The target is a YHS domain-containing protein from Actinomycetes, possibly just one domain of it. The site combines loops and strands with a few helical residues, and the binder is an antibody Fv.

Target sequence: MEPSGKPHHGHSHEPAADHTALDPTEVAECPVMRGTMVVKTEAEENGLVREYGGQLYYLCCDSCGALWDASPEEYAG

Starting Fv: VH: QVQLVQSGAEVKKPGASVKVSCKASGYTFAVFNFNWMRQAPGQGLEWMGWIVVYNDRPTYADKFQGRVTFTLDTSISTAYMELSRLRSDDTAVYYCARPFTVSSYYLAYWGQGTLVTVSS VL: DVVMTQSPLSLPVTLGQPASISCRSSQSLVDSVGDTQLHWYLQKPGQSPQLLIYLVSNRASGVPDRFSGSGSGTDFTLKISRVEAEDVGVYYCMQKMPETGTFGQGTKLEIK

Predicted structure:
Amino acid sequence: MEPSGKPHHGHSHEPAADHTALDPTEVAECPVMRGTMVVKTEAEENGLVREYGGQLYYLCCDSCGALWDASPEEYAG
Amino acid sequence: QVQLVQSGAEVKKPGASVKVSCKASGYTFAVFNFNWMRQAPGQGLEWMGWIVVYNDRPTYADKFQGRVTFTLDTSISTAYMELSRLRSDDTAVYYCARPFTVSSYYLAYWGQGTLVTVSS
Amino acid sequence: DVVMTQSPLSLPVTLGQPASISCRSSQSLVDSVGDTQLHWYLQKPGQSPQLLIYLVSNRASGVPDRFSGSGSGTDFTLKISRVEAEDVGVYYCMQKMPETGTFGQGTKLEIK
């Protein structure tokens, strides 16, 4: 159980993995939180990948997943 | 280690333009966003905007819309800020900064600043 | 437009005493995914700003534990439990969302 008062979301904290060596093909922009980059393997591990219209989308956190699932057409543009 | 090294001080006349560079090292340039700020002498910090480097998409603060342009040269890991139609109240130290992670917004790494003086 | 208002703007303090800086926003800083995007920076004399506290209460690397942040929604506080000489400078709160950013006016902390 995380201590009270800590964020639960997938962006904002010092990462477990070193982001300094990421290749551009390893990241994507979150379609829900525009401007927020996502590490593709982290999204895969956390169940944050979606398919819509034949394309894959990588989401930054569970909250983004919920927003996407409610209205994927709003974000898939 | 992460470093942001900015171009040197500039003296400009009103009506001119200035282009400040910010050269990044110690990390993969293309995956982190860049922010630009300024600070007039004796004044507070102002956010000018940012650029999503991954897809070359800038956002400009309303105050600077129409006068500022953010550009990139990924081949040399360098971001640029150009401010046009300079006025004396554009005299300031200009900073670039990068967030801590690819997905965060708080600014963990800052350039050393570039003094731009606009005088007649 | 998000307005960030700090108080006090000038903060003289005796060495070893606590200090407290208030920051208020004109609207909630909770983003669409539930993170509160309020951050604190310190600008020491003659230096670039440095990240002090992120997401309300998280200390940046190397920041001593005498610094703490708190707050929610629109009201935020930075506290220094015991002010040291190296704490002199201007403290800024900042809201940063993907498409916007606003600094407070700054609070100049001085040793009296």

Every structure and binding effect here is computed, not measured. Numbering runs sequentially along each chain and follows no antibody scheme.

At the start, CDR-H1 lies along target H19 to V27, CDR-H2 meets target V27, E29, G35 and M37, and CDR-H3 reaches target H19, T36 and M37. CDR-L1 sits against target M33, C61 and S63. Each trial mutates the reference, meaning the best design so far, and only mutations that improve on it are carried forward.

## Trial 1: heavy-chain 31

Changing V to L at heavy-chain position 31 doesn't move predicted binding. In CDR-H1, valine rests against target P24 and V27, while leucine keeps only V27. The pose shifts: heavy-chain A30 takes over target P24, and heavy-chain F32 and V102 lose interactions with target H19. The rearrangement seems to even out, so valine stays.

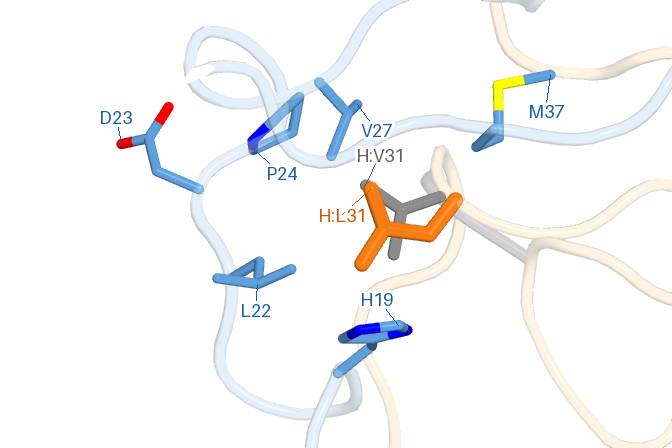
Heavy-chain V to L at position 31, with the old side chain gray, the new one orange, and target residues including P24 and V27 blue. These views use one predicted model apiece and draw its polar contacts as dashes; the text goes by what most predictions agree on, which may be fewer bonds.

## Trial 2: light-chain 33

With V to I at light-chain position 33, the Fv is predicted to bind as before. This CDR-L1 valine touches target M33, C61 and S63. Isoleucine keeps them all and adds target H11, but the extra reach brings no evident benefit and is not kept.

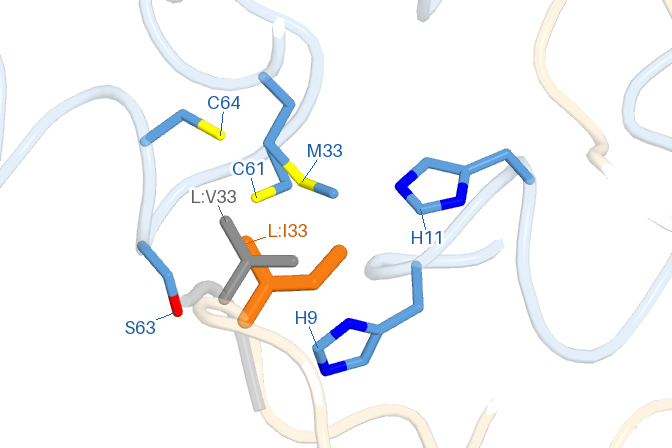
Light-chain V to I at position 33, with target H11, M33, C61 and S63.

## Trial 3: light-chain 54 and 58

Pairing Y to R at light-chain position 54 with N to Y at light-chain position 58 gives a computed affinity on par with the reference. At framework position 54, faint contact with target S12 and H13 becomes a salt bridge to target E14. In CDR-L2, position 58 loses its marginal contact with target H13. The cost of desolvating the charges may cancel the bridge's value.

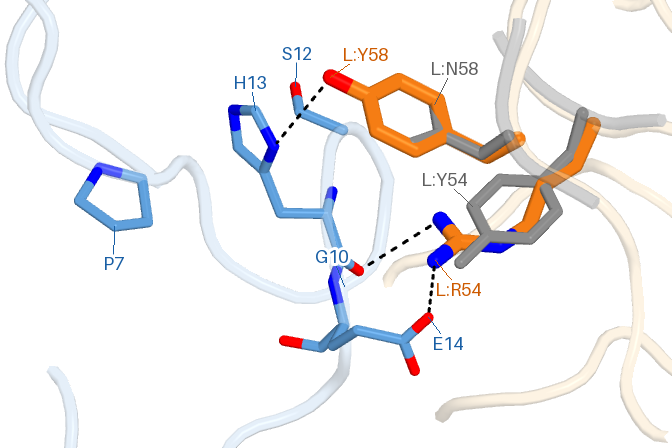
Light-chain Y to R at position 54 and N to Y at position 58, with target S12, H13 and E14.

## Trial 4: heavy-chain 50 and 100

After W to T at heavy-chain position 50 and F to H at heavy-chain position 100, predicted affinity stands level with the reference. Threonine gives up the CDR-H2 tryptophan's contact with target G35, and neither ring at CDR-H3 position 100 engages the target steadily. Light-chain P98 now meets target G35, which may compensate.

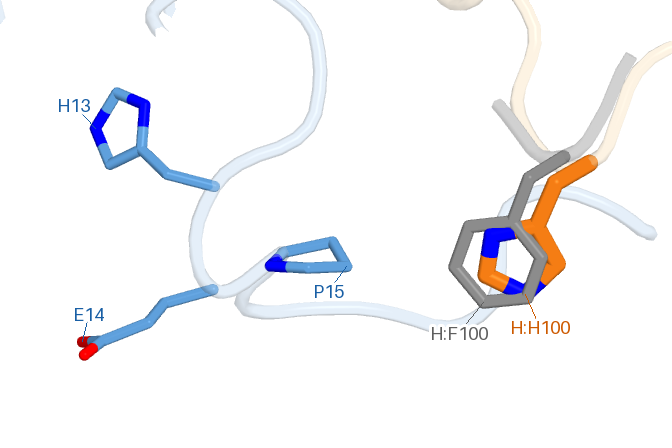
Heavy-chain F to H at position 100, with target H13, E14 and P15.

## Trial 5: heavy-chain 100

For F to Y at heavy-chain position 100, the prediction is unaltered affinity. Tyrosine only grazes target A16, while heavy-chain V102 picks up target L22. Together with the previous trial, this suggests that the choice of ring here matters little.

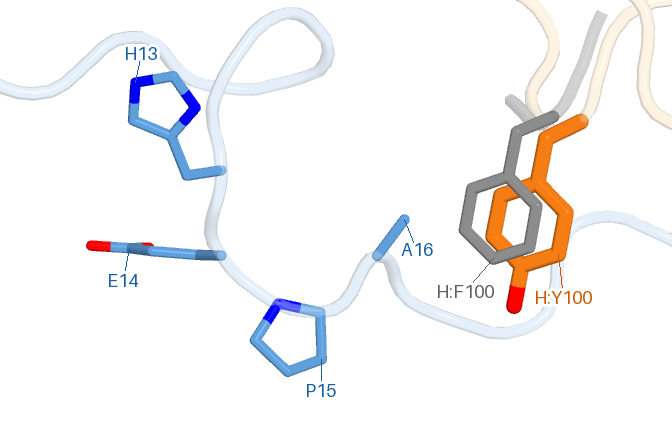
Heavy-chain F to Y at position 100, with target H13 through A16.

## Trial 6: heavy-chain 57 and light-chain 32

Combining R to Y at heavy-chain position 57 with S to K at light-chain position 32 leaves modelled binding where it was. Removing the CDR-H2 arginine costs a salt bridge to target E29, but also takes a positive charge away from target R34. In CDR-L1, serine only brushes target M33, whereas lysine lies against target V32, M33 and L67 and hydrogen-bonds to the backbone of that valine. The mutations could offset each other or both be neutral, and neither is kept.

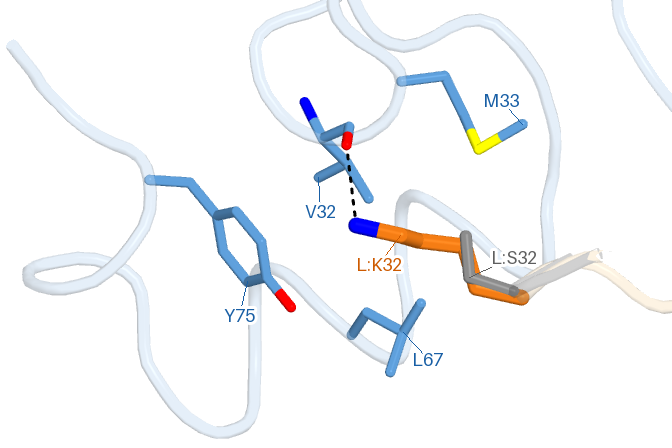
Light-chain S to K at position 32, with target V32, M33 and L67.

## Trial 7: heavy-chain 105

Once Y to Q at heavy-chain position 105 is in place, the Fv is expected to bind much as before. The CDR-H3 tyrosine sits against target M33 and T36 and hydrogen-bonds to the latter. Glutamine hardly reaches that threonine, and the pose shifts. The contacts don't explain why the loss is tolerated.

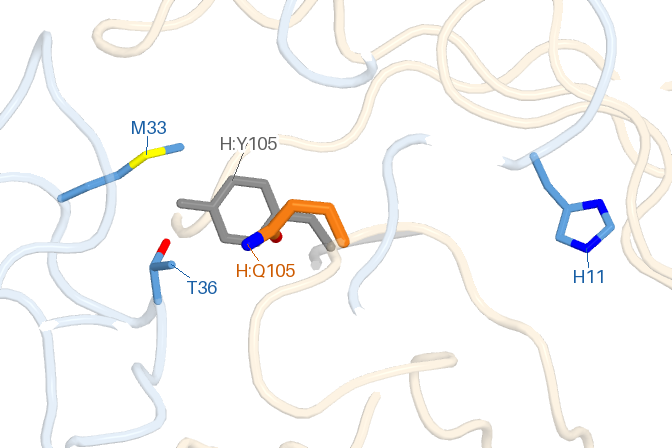
Heavy-chain Y to Q at position 105, with target H11, M33 and T36.

## Trial 8: light-chain 55

The variant with L to N at light-chain position 55 matches the reference in computed affinity. This CDR-L2 leucine just skims target S12, and asparagine makes no lasting contact. There is probably little to lose at this edge of the interface.

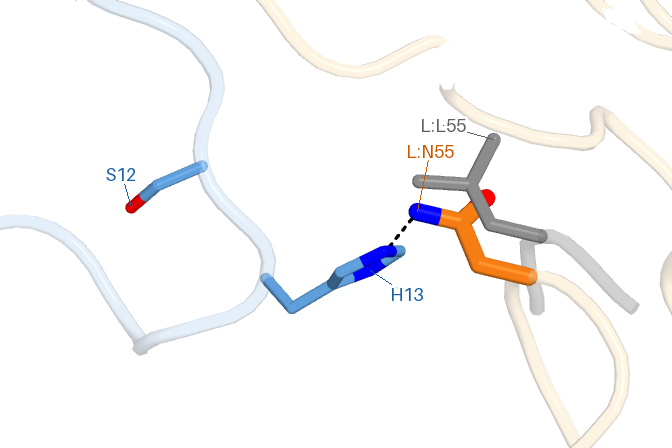
Light-chain L to N at position 55, with target S12 and H13.

## Trial 9: light-chain 58

Predicted affinity after N to Y at light-chain position 58, now on its own, is level with the reference. As in trial 3, the faint contact with target H13 disappears and the ring finds no stable partner. The starting design remains the reference.

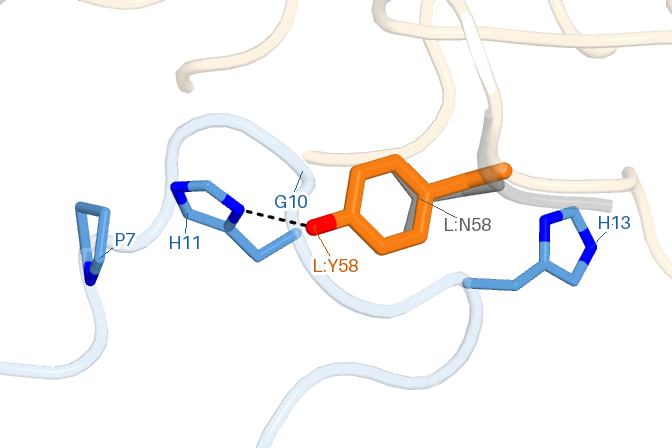
Light-chain N to Y at position 58, with target P7, G10, H11 and H13.

## Trial 10: heavy-chain 102 and light-chain 32

For V to I at heavy-chain position 102 plus S to L at light-chain position 32, the prediction is improved affinity. Both mutations enter the reference.

The CDR-H3 valine contacts target H19 and M37, with a hydrogen bond from its backbone to the histidine. Isoleucine extends the packing to target L22 and V38, and its backbone pairs with that of target M37 instead. An extra carbon plausibly fills this largely hydrophobic patch better. The light-chain leucine sits loosely by target V32, M33 and L67, where serine skims only the methionine. The contacts point toward the isoleucine, but neither mutation is tested alone, so the credit belongs to the pair.

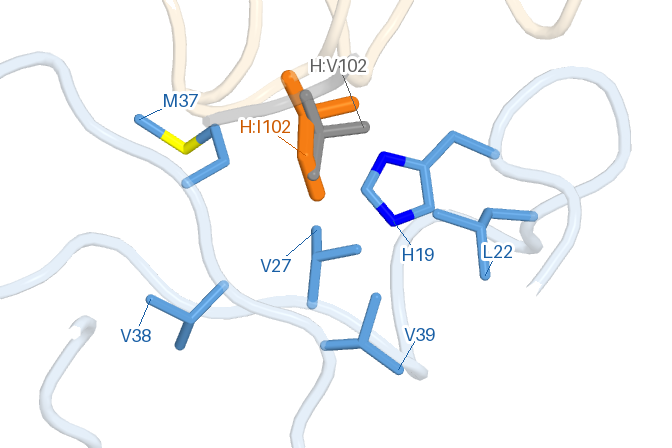
Heavy-chain V to I at position 102, with target H19, L22, M37 and V38.

## Trial 11: light-chain 58

Changing N to H at light-chain position 58 makes no real difference to predicted binding. Asparagine has no steady partner in the current reference, while histidine both touches and hydrogen-bonds to target H13. A peripheral bond like this may simply replace one to water, and the mutation is not kept.

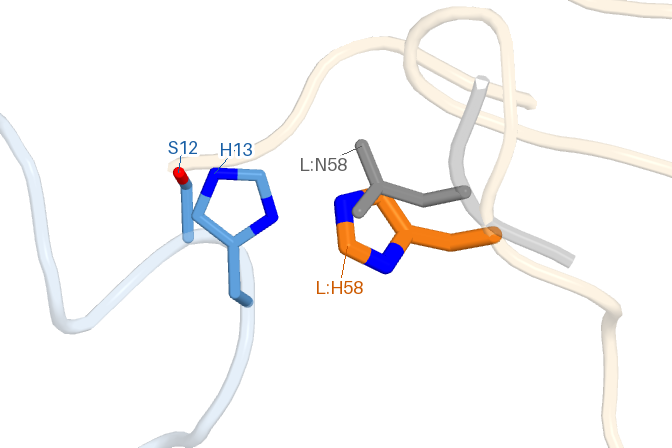
Light-chain N to H at position 58, with target S12 and H13.

## Trial 12: heavy-chain 52 and light-chain 35

With V to Y at heavy-chain position 52 and D to Q at light-chain position 35, the Fv is predicted to bind more loosely, so both are dropped. In CDR-H2, valine lightly touches target E29, G35 and M37, whereas tyrosine presses against E29 and G35. The CDR-L1 mutation trades faint contacts with target P7 to H9 for one with target M33.

Despite some new contacts elsewhere, hydrogen bonds vanish from heavy-chain Y54 to the target V27 backbone, from heavy-chain N55 to target E29, and from heavy-chain Y105 to target T36. Crowding by the new ring is a reasonable guess, though the two mutations can't be separated.

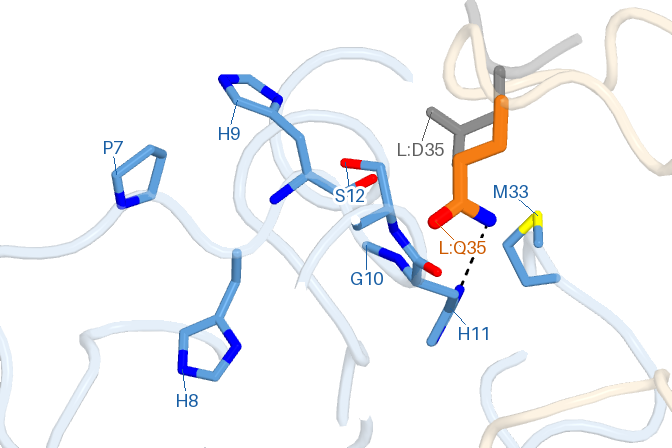
Light-chain D to Q at position 35, with target P7, H8, H9 and M33.

## Trial 13: heavy-chain 102

The computed affinity for I to W at heavy-chain position 102 is on par with the reference. Tryptophan retains target H19, L22 and M37, including the backbone pairing, and swaps target V38 for V39. Heavy-chain V31 loses target P24, while heavy-chain Y54 gains target E29. The patch apparently accepts a much larger hydrophobe without rewarding it, so isoleucine stays.

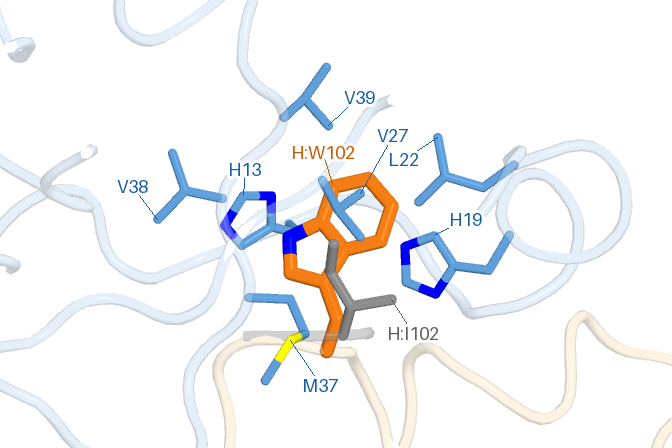
Heavy-chain I to W at position 102, with target H19, L22, M37, V38 and V39.

## Trial 14: light-chain 33

After V to A at light-chain position 33, predicted affinity stands above the reference, and the mutation is carried forward. Valine at this stage contacts target H8, H9, M33, C61 and S63. Alanine touches target H11 and C61, and its backbone hydrogen-bonds to target H8.

Next door, the backbone of light-chain L32 gains a hydrogen bond to target S63. Heavy-chain T101 meets target H19, and heavy-chain I102 adds target V39 while losing its backbone bond to target M37. A smaller side chain may let the loops settle more favorably, which would also fit the lack of gain from isoleucine in trial 2.

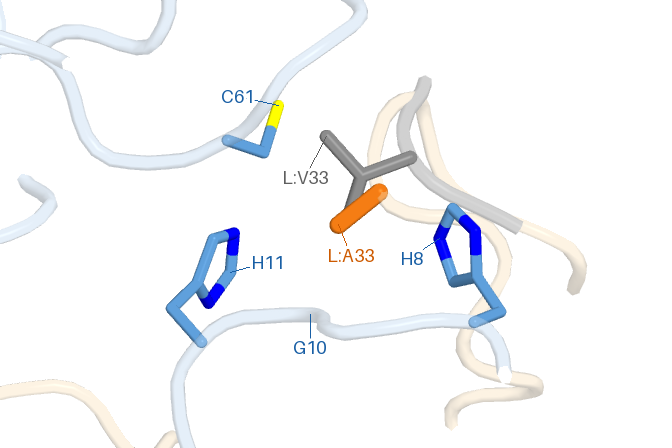
Light-chain V to A at position 33, with the old binder laid onto the new pose beside target H8, G10, H11 and C61.

## Trial 15: light-chain 35

For D to L at light-chain position 35, modelled affinity is unaltered. Aspartate makes only glancing contact with target G10 through H13, and leucine finds no consistent partner. Neither the charge nor a hydrophobic replacement seems important here, so aspartate stays.

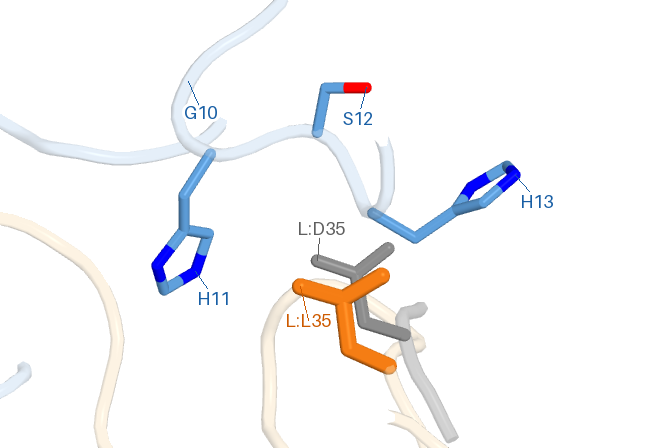
Light-chain D to L at position 35, with target G10 through H13.

## Trial 16: heavy-chain 34

Changing F to M at heavy-chain position 34 improves predicted binding, and this variant becomes the reference. Neither side chain at this CDR-H1 position has a steady contact with the target, so the contacts don't explain the gain. A flexible methionine might adjust the packing beneath the loop, but that is speculation.

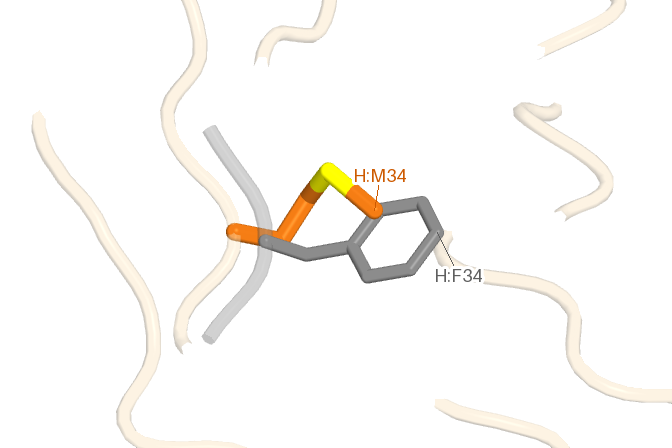
Heavy-chain F to M at position 34, with no target residue near enough to draw.

## Trial 17: heavy-chain 33

With N to L at heavy-chain position 33, the Fv is expected to bind more loosely, so asparagine stays. Its amide in CDR-H1 hydrogen-bonds to the backbone of target G35. Leucine touches the same glycine but cannot make that bond, and the bond from heavy-chain S103 to the target M37 backbone goes too. The likely problem is that a nonpolar group leaves this stretch of target backbone short of polar partners.

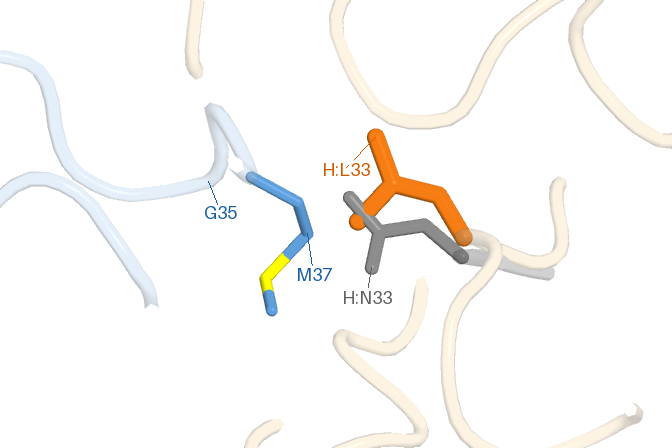
Heavy-chain N to L at position 33, with target G35 and M37.

## Trial 18: heavy-chain 106

The variant with Y to H at heavy-chain position 106 has about the same computed affinity as the reference and is not kept. The pose shifts, but neither ring at this CDR-H3 position holds a contact with the target, which fits the neutral result.

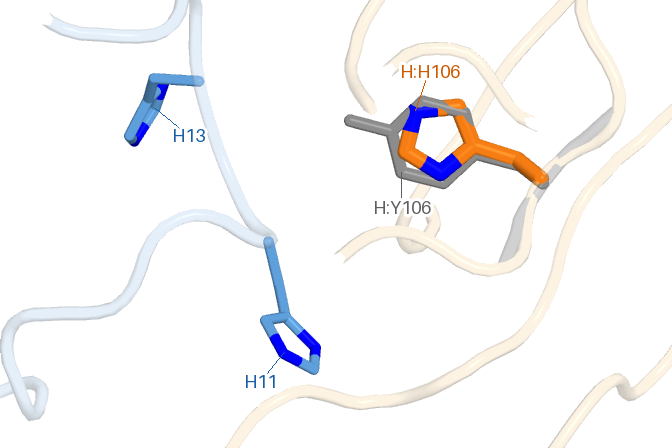
Heavy-chain Y to H at position 106, with target H11 and H13.

## The top-ranked design

The best variant is the one from trial 16, and its predicted binding is far better than that of the start, with a confidently modelled interface. Its heavy chain carries F to M at position 34 and V to I at position 102. Its light chain carries S to L at position 32 and V to A at position 33.

Final Fv: VH: QVQLVQSGAEVKKPGASVKVSCKASGYTFAVFNMNWMRQAPGQGLEWMGWIVVYNDRPTYADKFQGRVTFTLDTSISTAYMELSRLRSDDTAVYYCARPFTISSYYLAYWGQGTLVTVSS VL: DVVMTQSPLSLPVTLGQPASISCRSSQSLVDLAGDTQLHWYLQKPGQSPQLLIYLVSNRASGVPDRFSGSGSGTDFTLKISRVEAEDVGVYYCMQKMPETGTFGQGTKLEIK

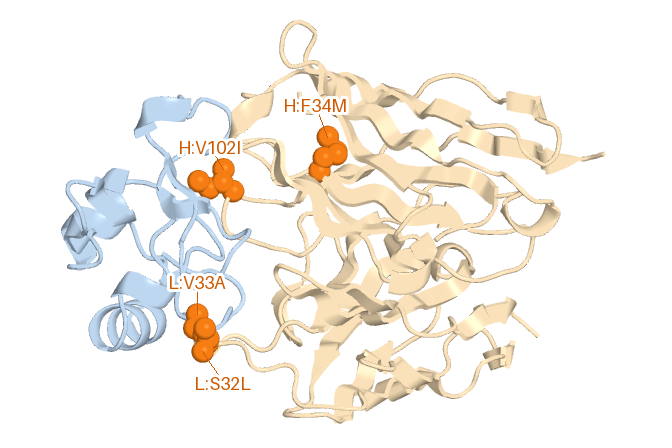
The whole final complex, with the target pale blue, the binder pale orange, and side chains that differ from the start as orange spheres.

## What this target wants

The predictions favor a hydrophobic side chain at heavy-chain position 102, facing target H19, L22, V27 and M37 to V39. Isoleucine is enough, and tryptophan adds nothing. In CDR-L1 they favor a small residue at light-chain position 33 beside target C61. Light-chain L32 covers target M33 and L67, though its benefit is seen only together with heavy-chain I102. Methionine is preferred to phenylalanine at heavy-chain position 34, apparently for indirect reasons.

Around that packing, the favored model supplies polar partners for the target's backbone: heavy-chain T28 for target T20 and L22, heavy-chain N33 for target G35, heavy-chain Y54 for target V27, and heavy-chain S103 for target M37. Heavy-chain N55 and R57 engage target E29.

The predictions argue against replacing heavy-chain N33 with a hydrophobe such as leucine and, less certainly, against bulk at heavy-chain position 52, since both coincide with broken hydrogen bonds in that network. New peripheral contacts to target H13 and E14 bring no predicted gain, so the priority is to fill the hydrophobic patch while keeping the surrounding hydrogen bonds intact.